Side-chain swaps in a minibinder against a peptidyl-prolyl cis-trans isomerase

The binder covered a patch of strands and flanking loops on its target, a peptidyl-prolyl cis-trans isomerase, where hydrophobic side chains lay among polar and charged ones. All structures and binding effects described here came from computation, not from measurement.

Target sequence: MYRATITMDAGTIVMDLDPRLAPNTVNNFVGLARQGYYDGLTFHRVVPNFVIQGGCPQGTGTGGPGYKFRDEPVVAEYTLGAVAMANAGPHTNGSQFFITVGKTPHLNFKHTIFGEVKDPASQAVVDAIATTPTGPQDRPLDDVVLESITVEGD

Starting binder, 64 residues: SKEEKRELIFQGLLLSLIVSADMFRSKEDVINYIYELISEEELEFYGISPDEVYEEFEKIRNRN

Computed backbone of the complex, before any changes:
């Protein structure tokens, strides 16, 4: 079990990452986070009541780390604040991830779920970010910058 | 209940469309993607119209 902390001006989000759900996906995310890959990237798409999505190196939704890897299908329902990989179809995972707002239990077959938000305080930060004013393509008018992602555990 | 499950499925379809929005160049792309997420049989069982999902997705995407 890893614990990841996203630090931003808007606050912090603490997430539990479960390698039993998706070992390769967790290893990829933790590796990128520990290398500082996510530092200075943004949540480039936010939608009220649905999602905050980020981790794109170009901030456009089209970027990634230069490789793609397989989905890790799990049968699980996520609660508020599921942490999952964004993709462009089957087996196209890279660096982009999303955190949910609300109860959306039926995405396991299409998105690798690899963690969840740890506590209500973190969920409140997620929910607040999701309601920030946006322009076209759900892009925050003021960038929501991931200052760092730090990871504790083995 | 069936109606609670229908709502969860409907919202899940919307969420997946939102996260994958950069993939779509036409309504046809969106409709085809919905059929990849859920069978026509399940859509019919829950009374979910792909066109209705598409229209709600477009409303969300064009809200600004």
């Amino acid at each position: 079990m890893y614990r990841a902390t996203i630090t931003m001006d808007a606050g912090t989000i603490v997430m539990d990452l479960d390698p039993r759900l998706a070992p390769n996906t967790v290893n990829n995310f933790v590796g990128l986070a520990r290398q500082g890959y996510y530092d200075g990237l943004t949540f480039h798409r936010v939608v009220p009541n649905f999602v905050i999505q980020g981790g794109c190196p170009q901030g456009t939704g089209t970027g990634g780390p230069g490789y793609k890897f397989r989905d890790e299908p799990v049968v699980a329902e996520y609660t508020l604040g599921a942490v999952a990989m964004a993709n462009a179809g089957p087996h196209t995972n890279g660096s982009q991830f999303f955190i949910t707002v609300g109860k959306t239990p039926h995405l396991n077959f299409k998105h690798t779920i690899f963690g969840e938000v740890k506590d209500p305080a973190s969920q409140a930060v997620v929910d607040a970010i999701a309601t920030t004013p946006t322009g076209p393509q759900d892009r925050p008018l003021d960038d929501v910058v991931l200052e760092s992602i730090t990871v504790e555990g083995d | 209940s069936k109606e609670e499950k229908r709502e969860l499925i409907f919202q899940g379809l919307l969420l997946s469309l939102i996260v994958s929005a950069d993939m779509f160049r036409s309504k046809e792309d969106v409709i085809n993607y919905i059929y990849e997420l859920i069978s026509e049989e399940e859509l019919e069982f829950y009374g979910i119209s792909p066109d209705e999902v598409y229209e709600e997705f477009e409303k969300i995407r064009n809200r600004n």

Each trial was built on the working design, the best binder up to that point, and compared with it. Swaps always refer to binder residues.

Trial 1 made K5T/L15W in the binder's first helix. K5 had no lasting target contact, while L15 rested against target F50, V51 and L107. The binder with both swaps was predicted to underperform the working design badly, and no reliable binding arrangement emerged. Tryptophan may have been too bulky, though its effect was not separated from that of K5T.

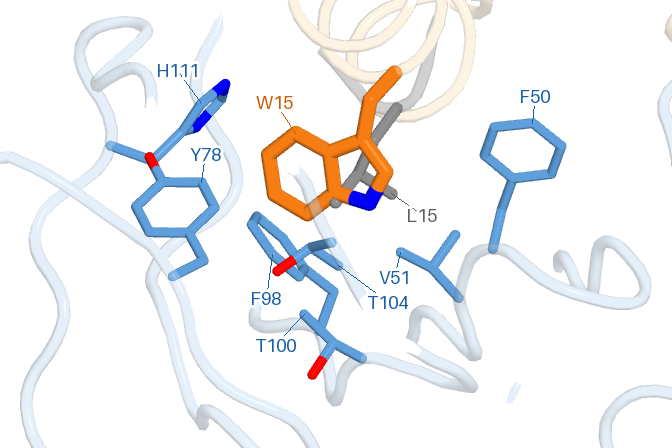
L15W near target F50, V51 and F98, with the old side chain in gray, the new one in orange and target residues in blue. In every panel, a dashed line is a polar contact in that particular model; the description keeps to bonds found in a majority of the models.

Trial 2 combined L15K/L37E, replacing the same leucine and another in the second helix that touched target K110. Placed in the working design, the pair shifted predicted binding very unfavorably. Again the binder could not be placed with confidence. Charge among hydrophobic target residues was a plausible cause, but either swap could have contributed.

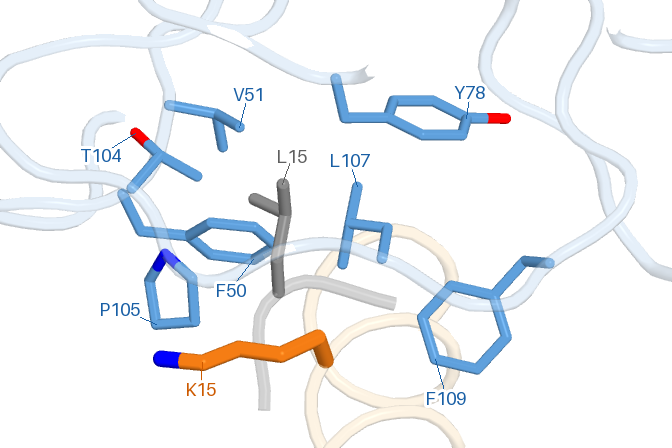
L15K with target F50, V51 and L107.

Trial 3 tested L14F, at a first-helix leucine that lay against target F50. The variant was predicted to engage the target less strongly than the working design did. The new ring still met F50, but binder L15 and I60 lost their hold on it, and binder N64 no longer nestled against target T134. The larger side chain probably disturbed the fit of its neighbors.

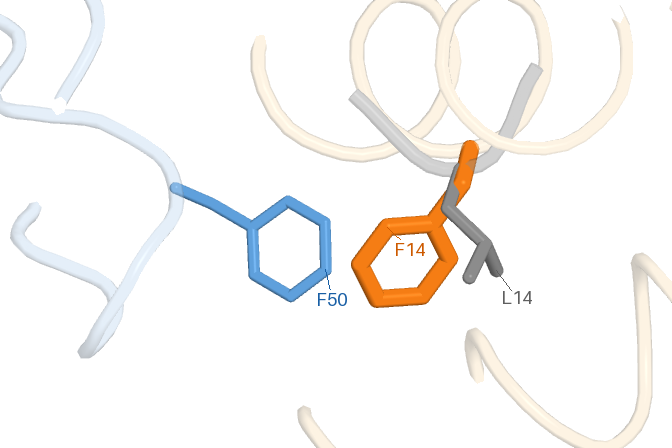
L14F beside target F50.

Trial 4 made L14K/L15F, changing both of the adjacent leucines that met target F50. Against the target, this made for a worse predicted binder. K14 still touched F50, and F15 reached target F50, V51, Y78, F98, T100 and H106. However, binder S16 lost its hydrogen bond to target H111, and binder D22 its salt bridge to target R45. The broader hydrophobic contact apparently did not offset the pair's costs.

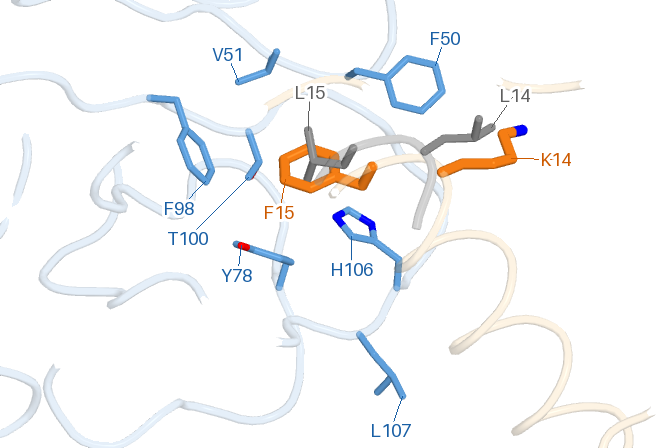
L14K/L15F with target F50, V51, Y78 and F98.

Trial 5 paired L8E/N64R. L8, in the first helix, only grazed target P105 and H106, while the terminal N64 hydrogen-bonded to target T134 and the backbone of T134 and G135. This binder was a weaker predicted hit than the working design. E8 remained peripheral, and R64 traded the asparagine's bonds for a salt bridge with target D138, probably a poor exchange.

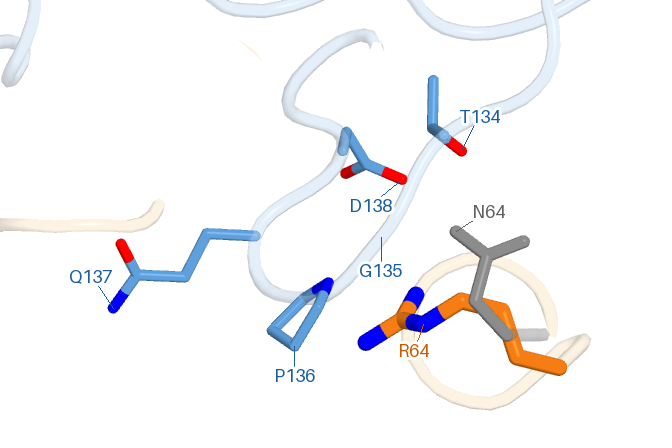
N64R with target T134, G135 and D138.

Trial 6 made L8E/I9Q, changing the same leucine and the neighboring isoleucine, which leaned on target H106. This binder was predicted to outbind the working design. E8 now formed a salt bridge with target K103, and Q9 hydrogen-bonded to H106. Binder L13, L15 and I18 also gained contacts, although the bonds from binder S16 and D22 disappeared and L15 left target V51. Polar side chains seemed to suit this polar edge of the site. Both swaps were carried forward.

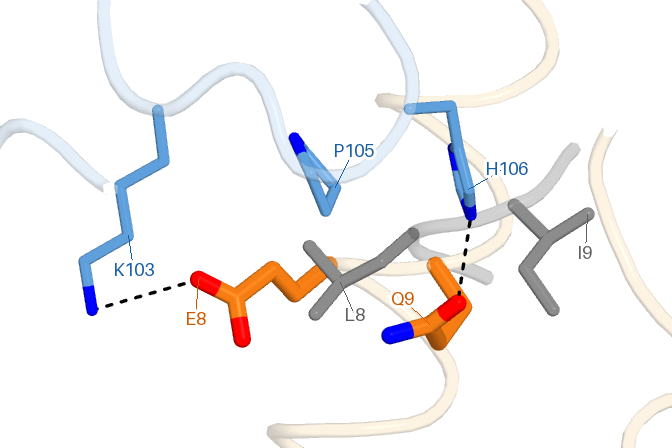
L8E/I9Q with target K103, P105 and H106.

Trial 7 tested D22N/M23R, farther along the first helix. D22 by now had no steady partner, and M23 just brushed target G89. Together the swaps shifted modelled binding favorably. N22 also lacked a steady contact, but R23 lay against target A88 and G89. Arginine's long side chain may have covered that loop better, though neither swap was tested alone. Both joined the working design.

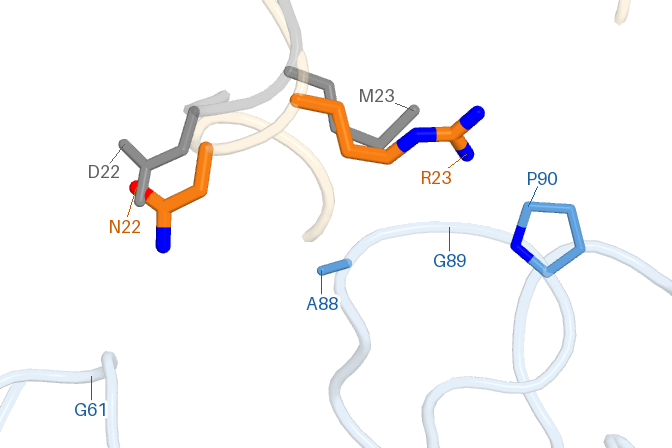
D22N/M23R with target A88, G89 and P90.

Trial 8 made L15K alone, where the leucine now contacted target F50, T100 and T104. The variant was predicted to engage the target far less strongly than the working design did, and it found no dependable placement. This isolated a swap from trial 2, and suggested that burying a charge in this largely hydrophobic spot was enough to disrupt the interface.

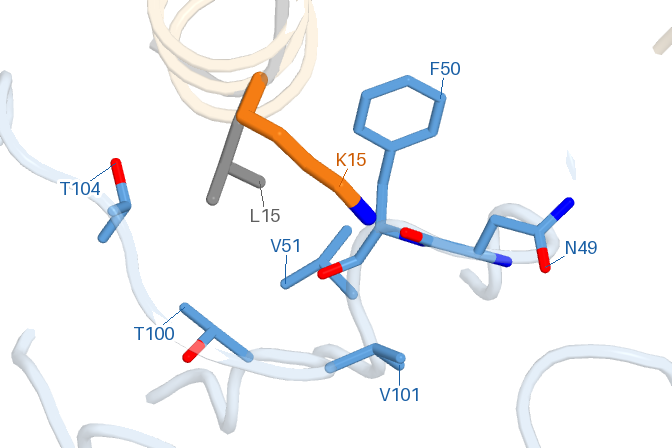
L15K, with the variant laid onto the earlier design's pose, near target F50, T100 and T104.

Trial 9 tested L37Q, at the second-helix leucine then touching target H106 and K110. The swap made for a worse predicted binder. Q37 kept only K110, and binder Q9 and L13 also lost H106, while binder L15 and V19 changed some partners. Leucine's branched, nonpolar shape may have helped seat the binder against this loop.

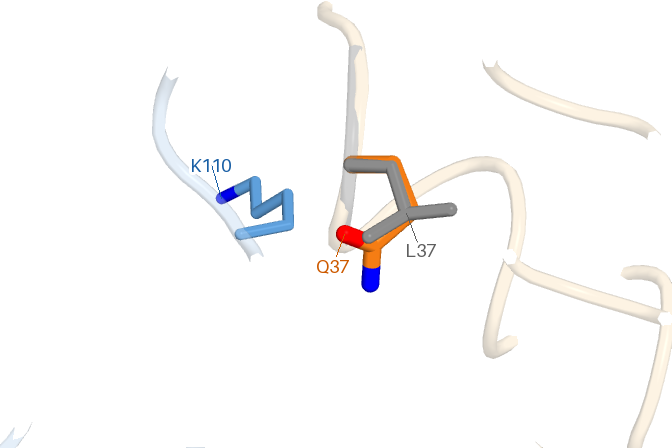
L37Q beside target K110, with the old binder laid onto the new pose.

Trial 10 made S20A, at a first-helix serine that hydrogen-bonded to target H111. The result was a stronger predicted hit than the working design. A20 made only glancing contact with H111, so the contacts did not explain the gain. Alanine favors helices and is easier to strip of water than serine, which may have outweighed the lost bond. The swap was kept.

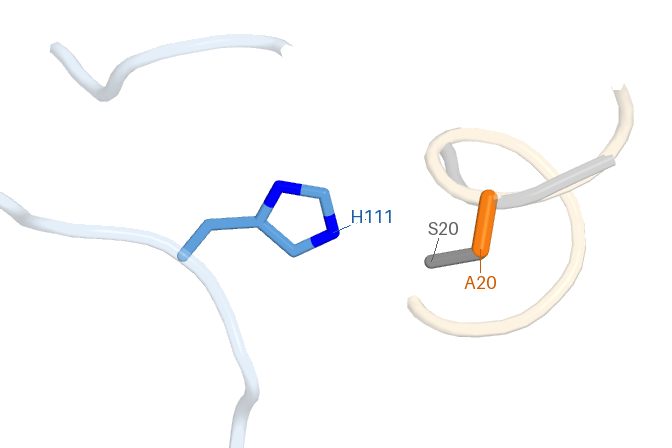
S20A beside target H111.

Trial 11 tested I18L. This first-helix isoleucine sat against target V47 and F50, and had a backbone hydrogen bond with target R45. The binder with I18L was predicted to underperform the working design by a wide margin. L18 kept all the same partners, leaving the loss unexplained by contacts. Perhaps the site needed isoleucine's branch close to the backbone.

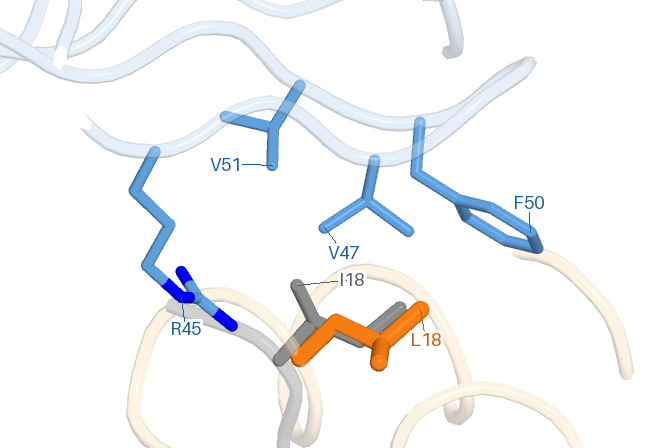
I18L with target R45, V47 and F50.

Trial 12 combined Q9F/I60E. Q9 now only skimmed target P105, H106 and L107, while I60, in the fourth helix, touched target F50. The pair shifted predicted binding unfavorably. F9 met L107, E60 met target V47 and F50, and binder V19 lost target V51. An acid beside hydrophobic residues was a likely liability, although Q9F may have shared the blame.

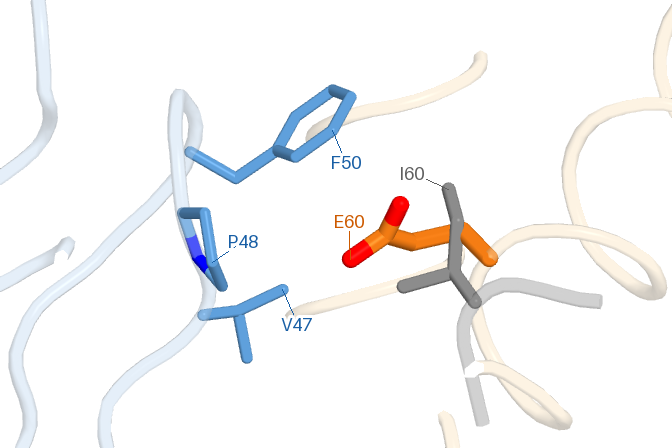
I60E with target V47, P48 and F50.

Trial 13 made R23M/I60Q, replacing the arginine on target A88 and G89 and the isoleucine on target F50. The variant was predicted to engage the target much less strongly than the working design did. M23 retained only A88, Q60 touched target V47 instead of F50, and binder V19 again lost target V51. Poorer coverage at both sites may have added up.

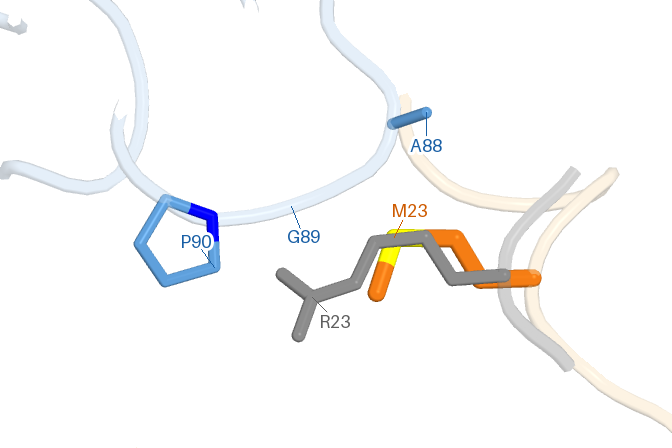
R23M with target A88, G89 and P90.

Trial 14 paired V19K/N64S. V19, in the first helix, was tucked among target V51, F98, F109 and H111, and N64 bonded to target T134 and G135. The swaps made for a far worse predicted binder, with no trustworthy bound structure. Lysine in an aromatic pocket seemed the likelier cause, but the shorter terminal side chain could also have mattered.

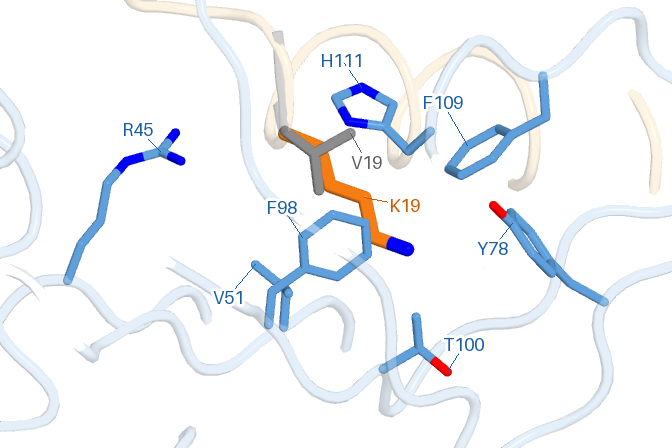
V19K, with the variant laid onto the earlier design's pose, among target V51, F98, F109 and H111.

Trial 15 combined R23M/N64R, changing the residues on the target's A88–G89 and T134–G135 stretches. This was a much weaker predicted hit than the working design. M23 touched only A88, R64 found no steady partner, and the binder shifted on the target. Despite new contacts along the first helix, binder V19, Y33 and R63 each lost an interaction. Loosening both sites together may have allowed the movement.

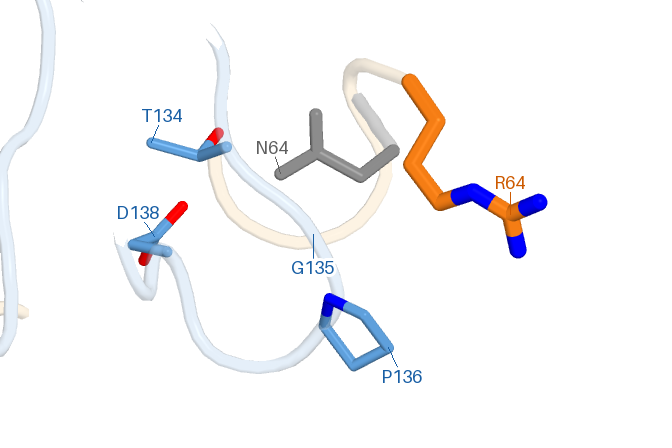
N64R near target T134, G135, P136 and D138.

Trial 16 made V19A/A20Y, at the valine in the aromatic pocket and the alanine that brushed target H111. This binder was predicted to fall far short of the working design. A19 kept target F98 and H111 but no longer reached V51 or F109, while Y20 touched target G89. Alanine probably underfilled the pocket, and tyrosine may have added crowding.

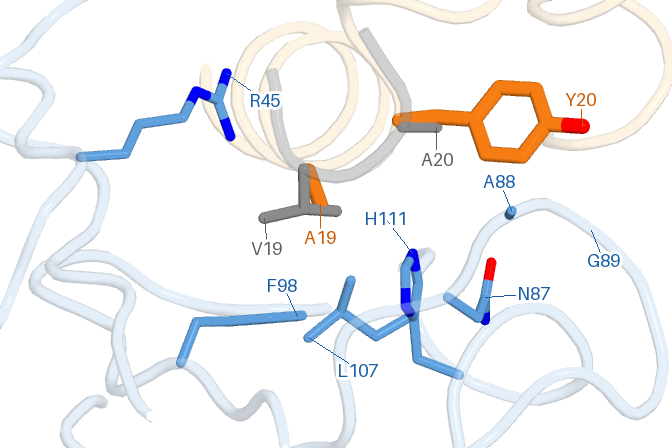
V19A/A20Y with target G89, F98 and H111.

Trial 17 tested L37M, where the leucine now shared a backbone hydrogen bond with target N108. The swap shifted modelled binding unfavorably. M37 only grazed N108 and target K110, and binder V19 lost target V51. Since methionine, like glutamine, fell short, leucine's shape probably mattered as well as its hydrophobicity.

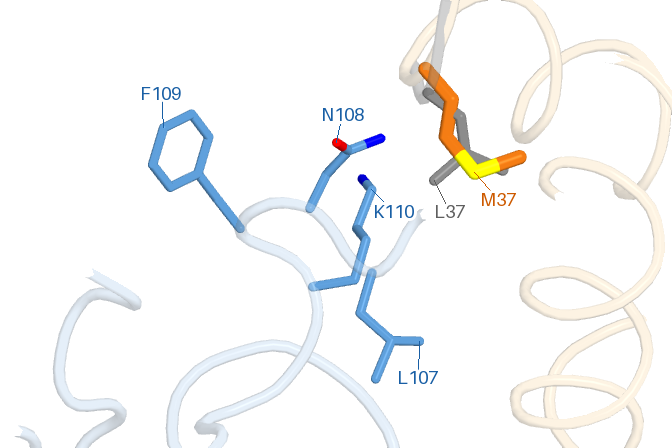
L37M with target N108 and K110.

Trial 18 made N64Y, at the asparagine bonded to target T134 and G135. The variant was predicted to engage the target less strongly than the working design did. Y64 kept those bonds and also reached target P136 and D138, but binder R63 lost its hydrogen bond to the backbone of target V46. The ring may have gained its contacts at its neighbor's expense.

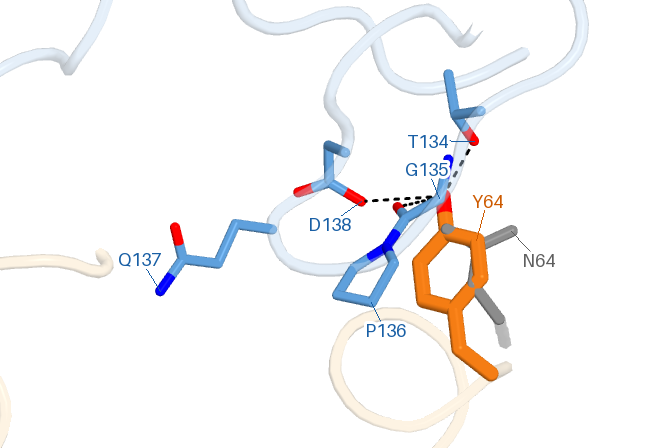
N64Y with target T134, G135, P136 and D138.

The best design overall was the one from trial 10, carrying L8E/I9Q/S20A/D22N/M23R. It was predicted to bind far better than the starting binder, with a confidently modelled interface.

Final binder: SKEEKREEQFQGLLLSLIVAANRFRSKEDVINYIYELISEEELEFYGISPDEVYEEFEKIRNRN

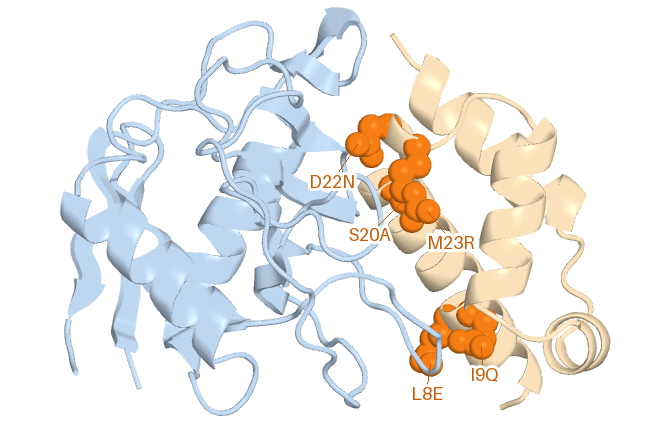
The whole final complex, with the target in pale blue, the binder in pale orange and side chains that differ from the start as orange spheres.

The predictions favored a core of medium-sized, branched hydrophobic side chains. Binder L14, L15, I18 and I60 gathered around target F50, and binder V19 filled the pocket formed by target V51, F98, F109 and H111. Binder L37 was preferred beside target N108, and a small alanine at binder position 20 beside target H111.

Around that core, the predictions favored polar residues, though the gains came in pairs of swaps. In the final model, binder E8 paired with target K103, N22 bonded to the backbone of target N87, and R23 covered target A88 and G89. At the binder's tail, R63 held target V46, T134 and D138, and the compact amide N64 held target T134 and G135.

The predictions argued against charge in the core, most clearly at binder position 15, against aromatic rings at positions 14 and 64, and even against leucine in place of I18. They also gave no reason to chase extra contacts that displaced existing ones.